Designing a minibinder against a bacterial TPA1/OFD1 domain protein

The target is a bacterial prolyl 3,4-dihydroxylase TPA1/OFD1 N-terminal domain-containing protein, or possibly one domain of it. Its site combines an exposed strand, a hydrophobic patch and several charged side chains. Every structure and binding effect described here is computed, not measured.

Target sequence: MILPDFSRTVNRSDPFPNFRSQDVIDRELADAMLDWLDEEAPWKLRIADFYEQHEFSLSDRPGPGILGAFTSGPFVKAVGSELSRRFAAPSLALVDVTVHRLVEGQTIKVHNDEIGEEETHRLLLQVNRGWRAEQGGLLMLFAGDDSASLTDVVMPSHRSAFAFEISQQSYHAVSTVRTGARDTIVYTFRKTG

Starting binder, 63 residues: MKLKLRIDTGDREISAEQVLVILELVFGEEAVKKLFPDKVKFEDLHITREGNNVYVEKIDKDQ

Structure prediction before any mutation:
């Protein structure tokens, strides 16, 4: 049974409630996912108000063999339980598991993801082997809705996770990718209690 | 004007040169020119490390 490992987690309350984790999945699993994303994944280009990215639902297309672990009941339950425990949320239900890819020139502008109570918690699991700062794609966290309020930069390191409560204050962005493909497995939950 | 930034590097070390790259990537060229009318240089920054975090502040030269 393949489960996420949150033993290397740091909680933060600034600029908004979040936690970040290292080595959440084994290297073999992370590398296998990245190989599949490069070779066979059913990417669709999405252009929206504040971003352009390639994406697809991993819940709909879980990938073969060991890659089924990312959307397995035990794995999803473990992610939901960690979010619930760390943010003191009483009960969380999975909305979807998606994969997002940004390539050269793509960016995500400042936004907070707040769309009412439909989506309340997210965990971003990175599959970015050997990612260097010069490649861009840096996660940026803001105290408010303007660029002058930037307080934190988080590397999208391979096998790392970043998780947060979606709120009117959860401002974040992704800097422009300069080289390579930046891949994120996104677990989206909603409160049910 | 103060610049205060925390960079979470995970388990990876980053060089002082990479800090300069990060500043240009996250603030953009126009904002960097406003904060640093000349090119950004190491002497303009106070850089410290605590665990997996690198803290960057702009040094005020005229006080």
């Amino acid at each position: 049974m393949i489960l996420p490992d949150f033993s290397r987690t740091v909680n933060r309350s600034d600029p908004f409630p979040n936690f970040r984790s290292q080595d959440v999945i084994d290297r073999e699993l992370a590398d296998a996912m990245l190989d599949w994303l490069d070779e066979e994944a059913p990417w669709k280009l999405r252009i929206a108000d504040f971003y352009e990215q390639h994406e697809f639902s991993l819940s709909d297309r879980p990938g073969p063999g060991i890659l089924g672990a990312f959307t397995s009941g035990p794995f999803v339950k473990a992610v939901g339980s960690e979010l619930s425990r760390r943010f003191a949320a009483p009960s969380l239900a999975l909305v979807d598991v998606t994969v997002h890819r940004l390539v050269e020139g793509q960016t995500i502008k400042v936004h907070n993801d707040e769309i009412g109570e439909e989506e309340t918690h997210r965990l971003l699991l990175q599959v970015n082997r050997g990612w260097r700062a010069e490649q861009g794609g840096l996660l940026m966290l803001f105290a408010g809705d303007d660029s002058a309020s930037l307080t934190d930069v988080v590397m999208p390191s391979h096998r790392s996770a970043f998780a947060f409560e979606i709120s009117q204050q959860s401002y974040h962005a992704v800097s422009t990718v300069r080289t390579g493909a930046r891949d994120t497995i996104v677990y989206t939950f909603r409160k049910t209690g | 004007m103060k610049l205060k930034l925390r960079i979470d590097t995970g388990d990876r070390e980053i060089s002082a040169e990479q800090v300069l790259v990060i500043l240009e990537l996250v603030f953009g060229e126009e904002a960097v020119k406003k904060l640093f009318p000349d090119k950004v240089k190491f002497e303009d920054l106070h850089i410290t490390r605590e665990g997996n975090n690198v803290y960057v502040e702009k040094i005020d030269k005229d006080q």

The binder's first strand pairs with the target's backbone at Thr151, Val153 and Met155, while its first helix covers target Leu138, Met140 and Leu150. Each round applies its mutations to the best design so far.

1. What happens with Ile7Leu, in the binder's first strand? Predicted affinity falls sharply. Ile7 only grazes target Val153, yet the leucine variant cannot be placed reliably on the target. So slight a contact does not explain this, although isoleucine's branching near the backbone may support the strand.

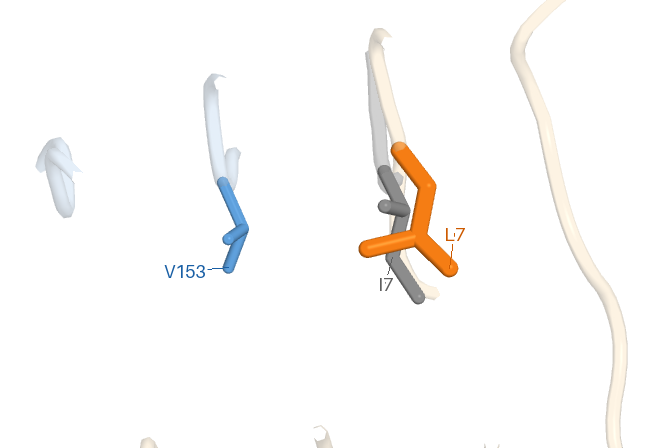
Ile7Leu beside target Val153, with the old side chain gray, the new one orange and target residues blue. Here and below, any dashes link polar atoms that lie close in one sampled model; the text goes by what most predictions agree on, which may be fewer bonds.

2. How do the loop mutations Thr9Val and Asp11Ser fare with Leu25Lys in the helix? They are predicted to weaken binding greatly, and no dependable complex emerges. Serine removes the charge that pairs with target Arg8, and lysine brings a positive charge to where leucine meets target Leu138 and Arg178. Either could contribute.

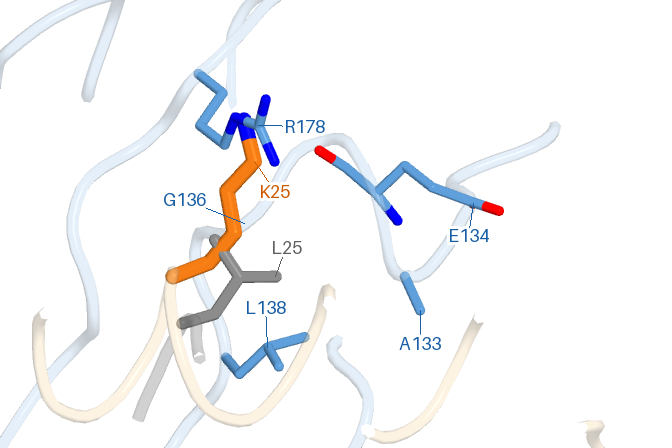
Leu25Lys, overlaid on the earlier design's pose, near target Gly136, Leu138 and Arg178.

3. Does shortening a helix side chain with Ile22Val matter? Predicted affinity barely moves, and Ile22 stays. Isoleucine rests against target Ala133 and Leu138, valine against Leu138 and Val153, so the patch seems to accept either.

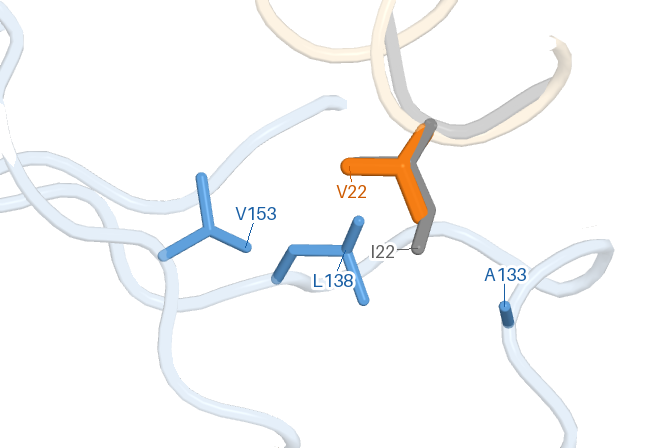
Ile22Val with target Ala133, Leu138 and Val153.

4. What does Arg12Gln do in the loop after the binder's first strand? It is predicted to strengthen binding greatly and is carried forward. The arginine merely brushes target Gly130, Trp131 and Ser157, whereas glutamine hydrogen-bonds to the Trp131 backbone. A shorter, neutral amide probably suits this spot better than a long, charged side chain.

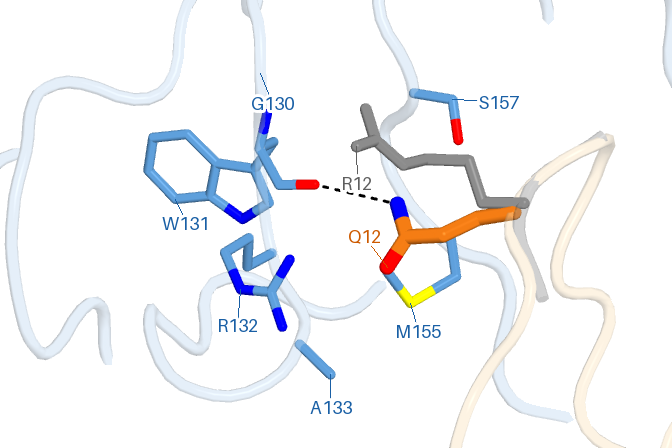
Binder Arg12Gln near target Gly130, Trp131 and Ser157.

5. And an aromatic ring in the same loop, Thr9Phe? The variant underperforms in silico. Phenylalanine packs against target Met155, which threonine only skims, but binder Val26 loses its contact with target Leu138. The bulky ring may gain its contact at the expense of the helix's fit.

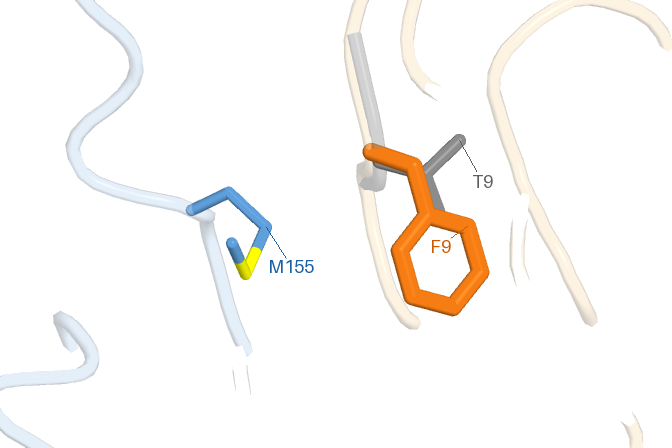
Thr9Phe beside target Met155.

6. What follows from Arg6His in the strand with Val26Tyr and Phe27Ile in the helix? Predicted affinity falls steeply. Histidine keeps the backbone pairing and hydrogen-bonds to target Asp152, but arginine's salt bridges to target Asp14 and Asp152 vanish. Tyr26 reaches target Ser175 while leaving Leu138 and Leu150, and Ile27 makes no lasting contact. Both charge pairing and hydrophobic fit may suffer.

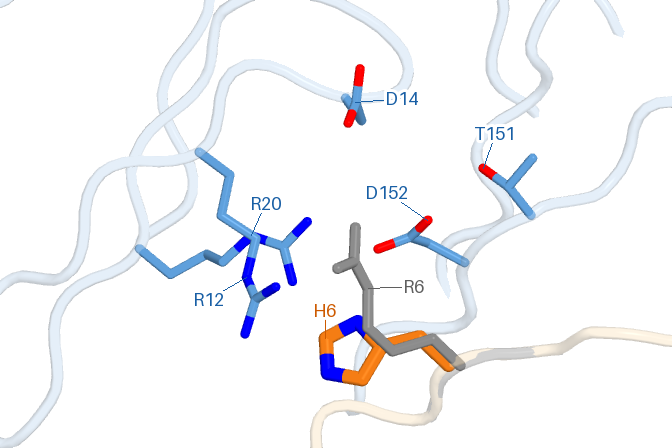
Arg6His among target Arg12, Asp14, Arg20, Thr151 and Asp152.

7. How about Ile7Ala, Leu25Arg and Phe27Gln together? This binder is predicted to bind far more weakly, with no convincing placement. The original residues lie against target Val153, Leu138 and Leu150, respectively. Shrinking one and making the others polar plausibly erodes that packing, and target Arg178 may repel the new arginine.

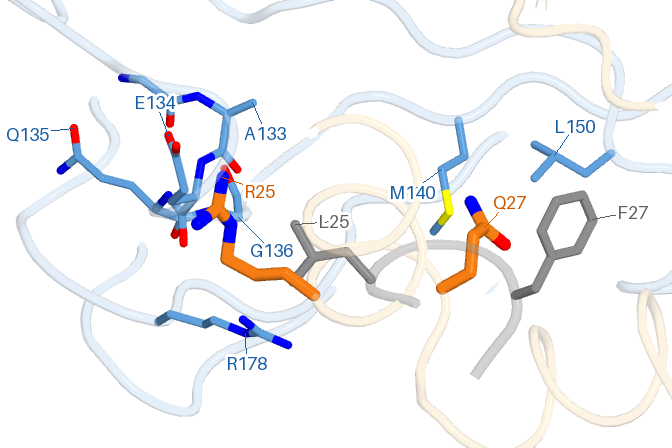
Phe27Gln and Leu25Arg, overlaid on the earlier design's pose, near target Met140, Leu150 and Arg178.

8. Where do Thr9Val in the loop and Glu24Lys and Phe27Leu in the helix lead? Predicted affinity rises, and all three join the best design so far. Valine settles against target Met155 while binder Val26 keeps the contact it loses with Phe9. Position 24 has no stable contact before or after, Leu27 only grazes target Leu150, and binder Leu25 leaves target Gly136. Valine is a plausible contributor, but this round does not isolate it.

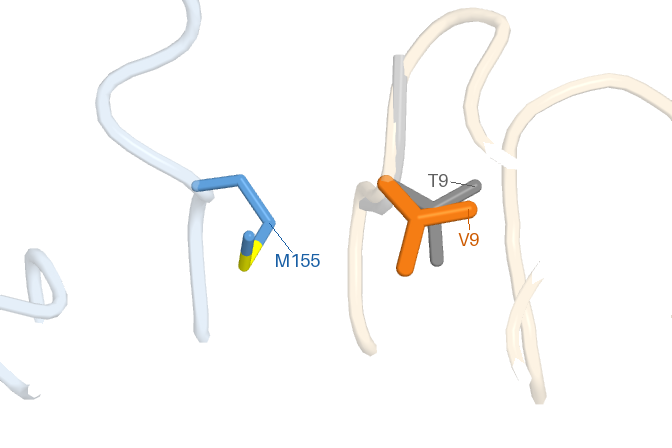
Thr9Val beside target Met155.

9. What does a hydroxyl in the helix, from Val21Thr, change? Predicted binding is essentially the same, so Val21 remains. Both similarly shaped residues lean on target Glu134, and the hydroxyl finds no new hydrogen bond to the target.

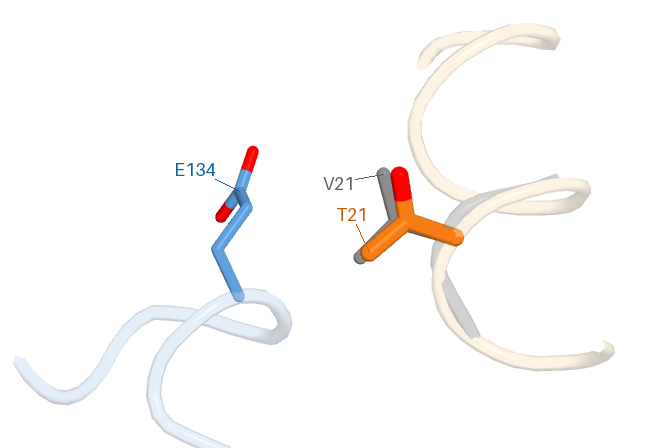
Val21Thr beside target Glu134.

10. What comes of Ile7Met, Val9Asn and Gln18His, spanning strand, loop and helix? The variant underperforms badly in silico, and its position on the target is uncertain. The replaced residues supply packing against target Val153 and Met155 and a hydrogen bond to target Glu134. Disturbing any of these could matter.

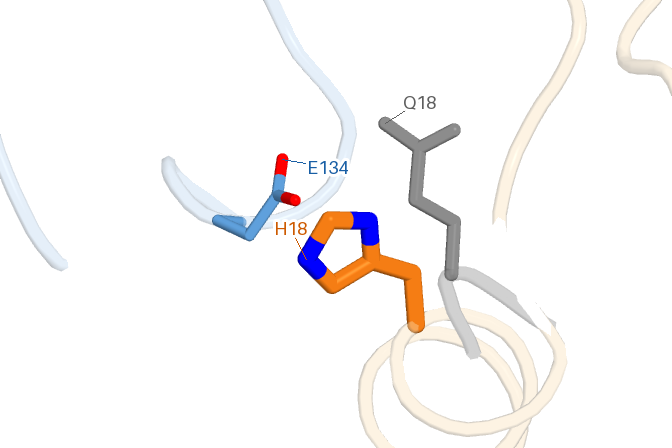
Gln18His, overlaid on the earlier design's pose, beside target Glu134.

11. What about Lys39Gly and Val40Leu in a later loop, with Glu50Ile in the second strand? They are predicted to strengthen binding, and all are kept. None of these positions touches the target steadily before or after, so the contacts do not explain the gain. An effect on the binder's own fold is possible.

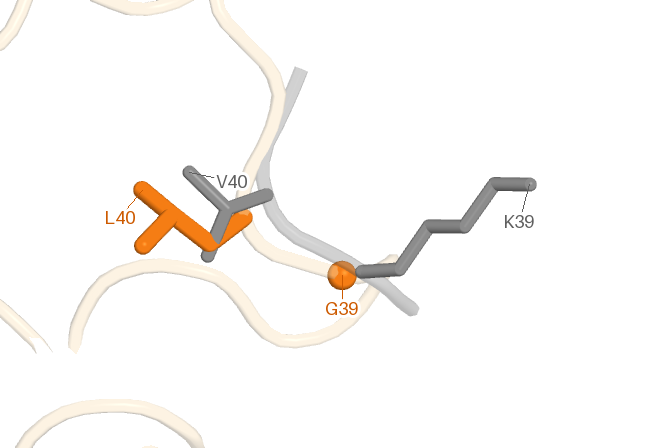
Lys39Gly and Val40Leu, with no target residue near enough to draw.

12. Does moving a branch point with Leu5Ile affect the first strand's binding? Predicted affinity holds about level, and Leu5 is retained. Leucine lies along target Leu150 through Val153, while isoleucine packs only against Leu150, suggesting that the broader contact is dispensable.

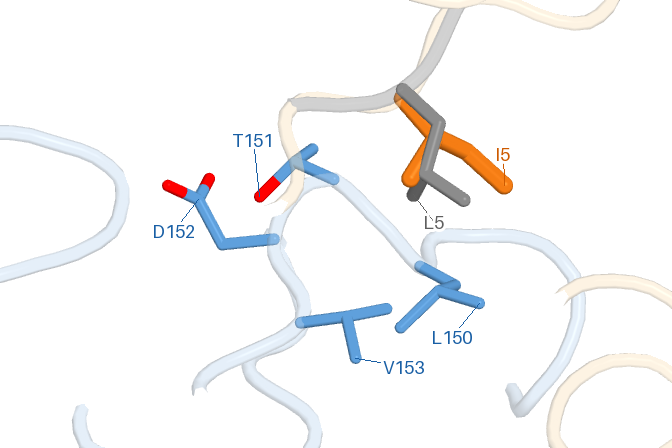
Leu5Ile along target Leu150, Thr151, Asp152 and Val153.

13. How does the binder respond to Arg6Val, Gln12Arg and Val26Leu? Predicted affinity falls a long way, and no trustworthy complex forms. Valine cannot make the strand's salt bridges to target Asp14 and Asp152, and leucine reshapes the helix's contact with the hydrophobic patch. Gln12Arg reverses the gain of round 4, removing an amide that now hydrogen-bonds to target Ser157 as well as Trp131.

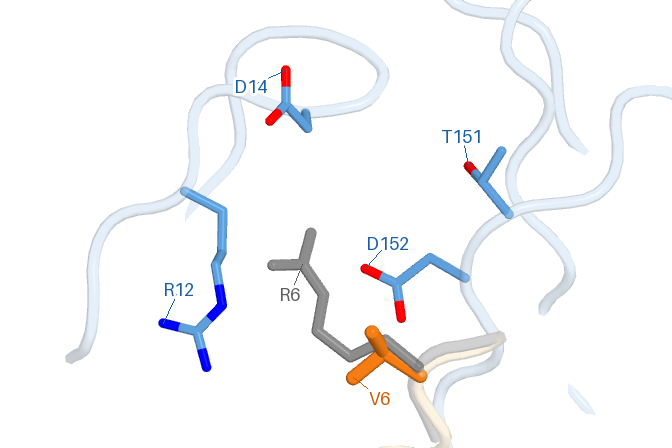
Arg6Val near target Arg12, Asp14, Thr151 and Asp152.

14. What if Ile7Asp puts a charge in the first strand? It is predicted to weaken binding severely, leaving no reliable pose. Ile7 now packs against target Val153, a nonpolar neighbor ill suited to a carboxylate. Since leucine also fares poorly here, shape probably matters alongside hydrophobicity.

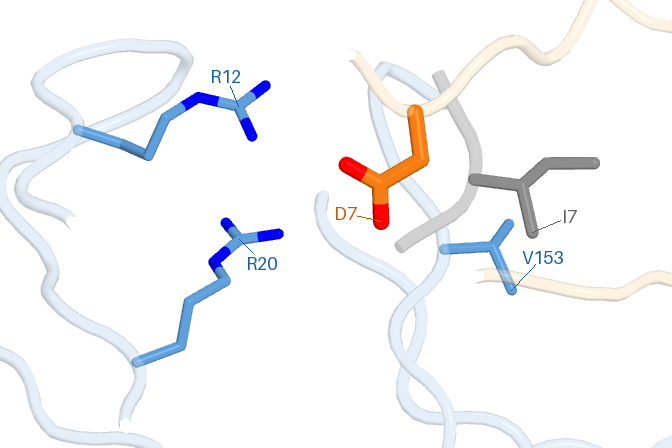
Ile7Asp with target Arg12, Arg20 and Val153.

15. What is the effect of Asp8Ala in the strand with Gln18Gly and Val21Ala in the helix? The design is predicted to bind much more weakly. Ala8 preserves the backbone pairing but loses the salt bridge to target Arg20, and both helix positions let go of target Glu134. Binder Arg6 gains packing against target Arg12, apparently too little to compensate.

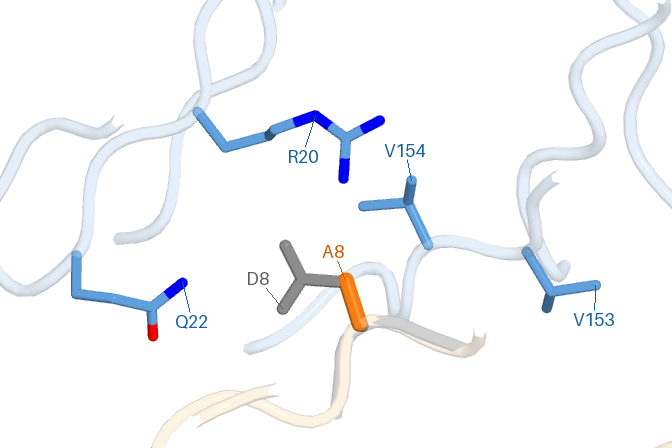
Asp8Ala near target Arg20, Gln22, Val153 and Val154.

16. How do Asp11Tyr and Gln12Trp in the loop combine with Val26Met in the helix? They underperform by a wide margin in silico, with no credible docking. The aromatics replace residues that bond to target Arg8, Trp131 and Ser157, while methionine may crowd the patch around target Met140. Their separate effects are unknown.

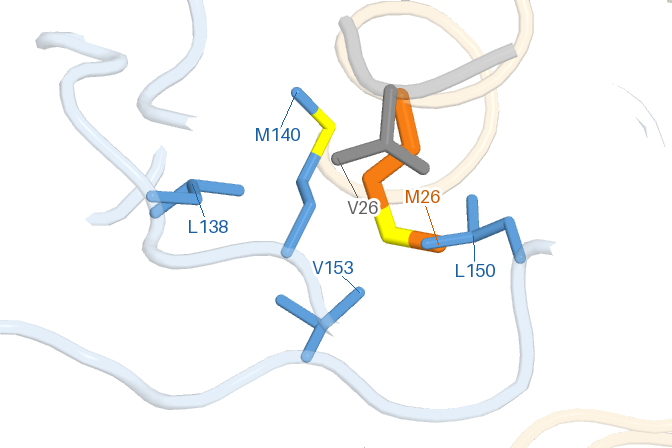
Val26Met among target Leu138, Met140, Leu150 and Val153.

17. What do Arg6Lys, Asp8Gly and Asp11Glu do along the strand and loop? Predicted affinity falls heavily. Lys6 pairs with target Asp152 but no longer Asp14, and Gly8 gives up target Arg20 and Val154. Glu11 still bridges to target Arg8, yet binder Val9 and Gln12 lose target Met155 and Trp131, respectively. The backbone pairing survives, so it seems insufficient alone.

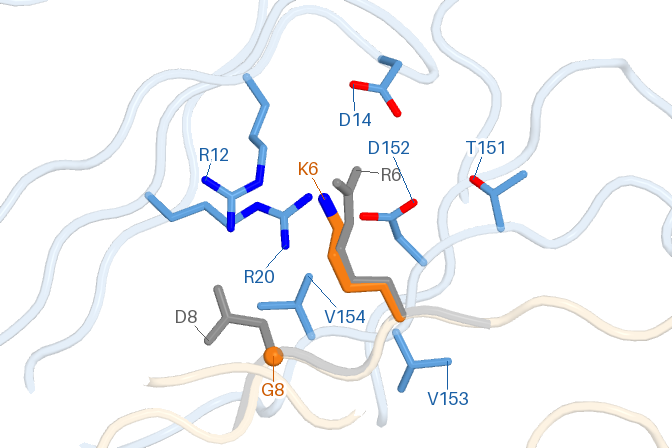
Arg6Lys and Asp8Gly near target Asp14, Arg20, Asp152 and Val154.

18. And Asp11Trp and Asn52Gln in loops, with Gln18Lys in the helix? The variant is predicted to bind far more weakly. Tryptophan trades the salt bridge to target Arg8 for packing against target Gln22, which Gln52 only brushes. Lys18 gains a salt bridge to target Glu134 but sits near the positive target Arg132. The lost pairing and added repulsion may outweigh the new contacts.

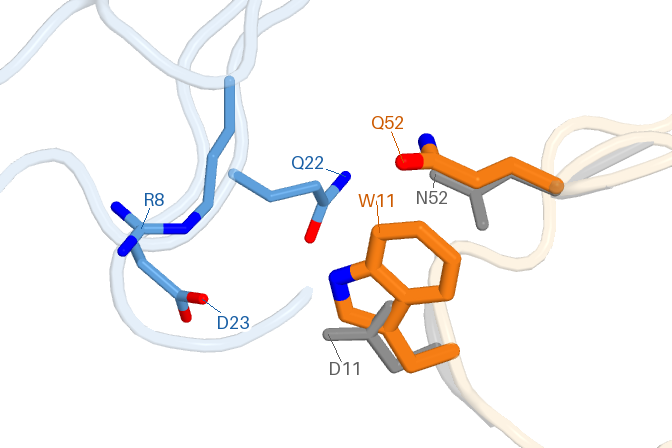
Asp11Trp and Asn52Gln near target Arg8, Gln22 and Asp23.

The best design overall comes from round 11 and is predicted to bind far more tightly than the start, with a confidently modelled interface. It carries Thr9Val, Arg12Gln, Glu24Lys, Phe27Leu, Lys39Gly, Val40Leu and Glu50Ile.

Final sequence: MKLKLRIDVGDQEISAEQVLVILKLVLGEEAVKKLFPDGLKFEDLHITRIGNNVYVEKIDKDQ

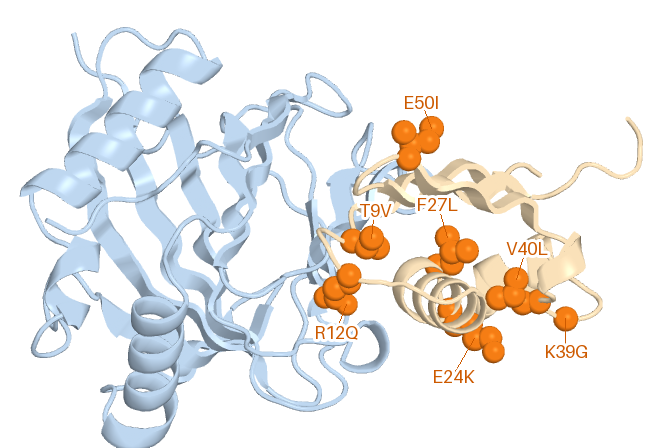
The final complex, with the target pale blue, the binder pale orange and side chains that differ from the start as orange spheres.

What does this target want from a binder? The predictions favor a strand that pairs with the target's backbone and matches its charges: Arg6 facing target Asp14 and Asp152, and Asp8 facing target Arg20, with isoleucine between them. In the following loop, Gln12 is the clearest individual gain, bonding to the backbone of target Trp131. A compact Val9 against target Met155 and an acidic residue 11 near target Arg8 also appear favored, though their evidence, like that for positions 6 and 8, comes from combined mutations.

On the helix, the favored design places Gln18 at target Glu134 and hydrophobic residues at 22, 25 and 26 on and beside the nonpolar patch. Conservative swaps at binder positions 5, 21 and 22 are tolerated. The predictions discourage leucine or aspartate at 7, phenylalanine at 9 and arginine at 12, as well as combinations that remove the salt bridges, put a positive charge at 25 or enlarge Val26.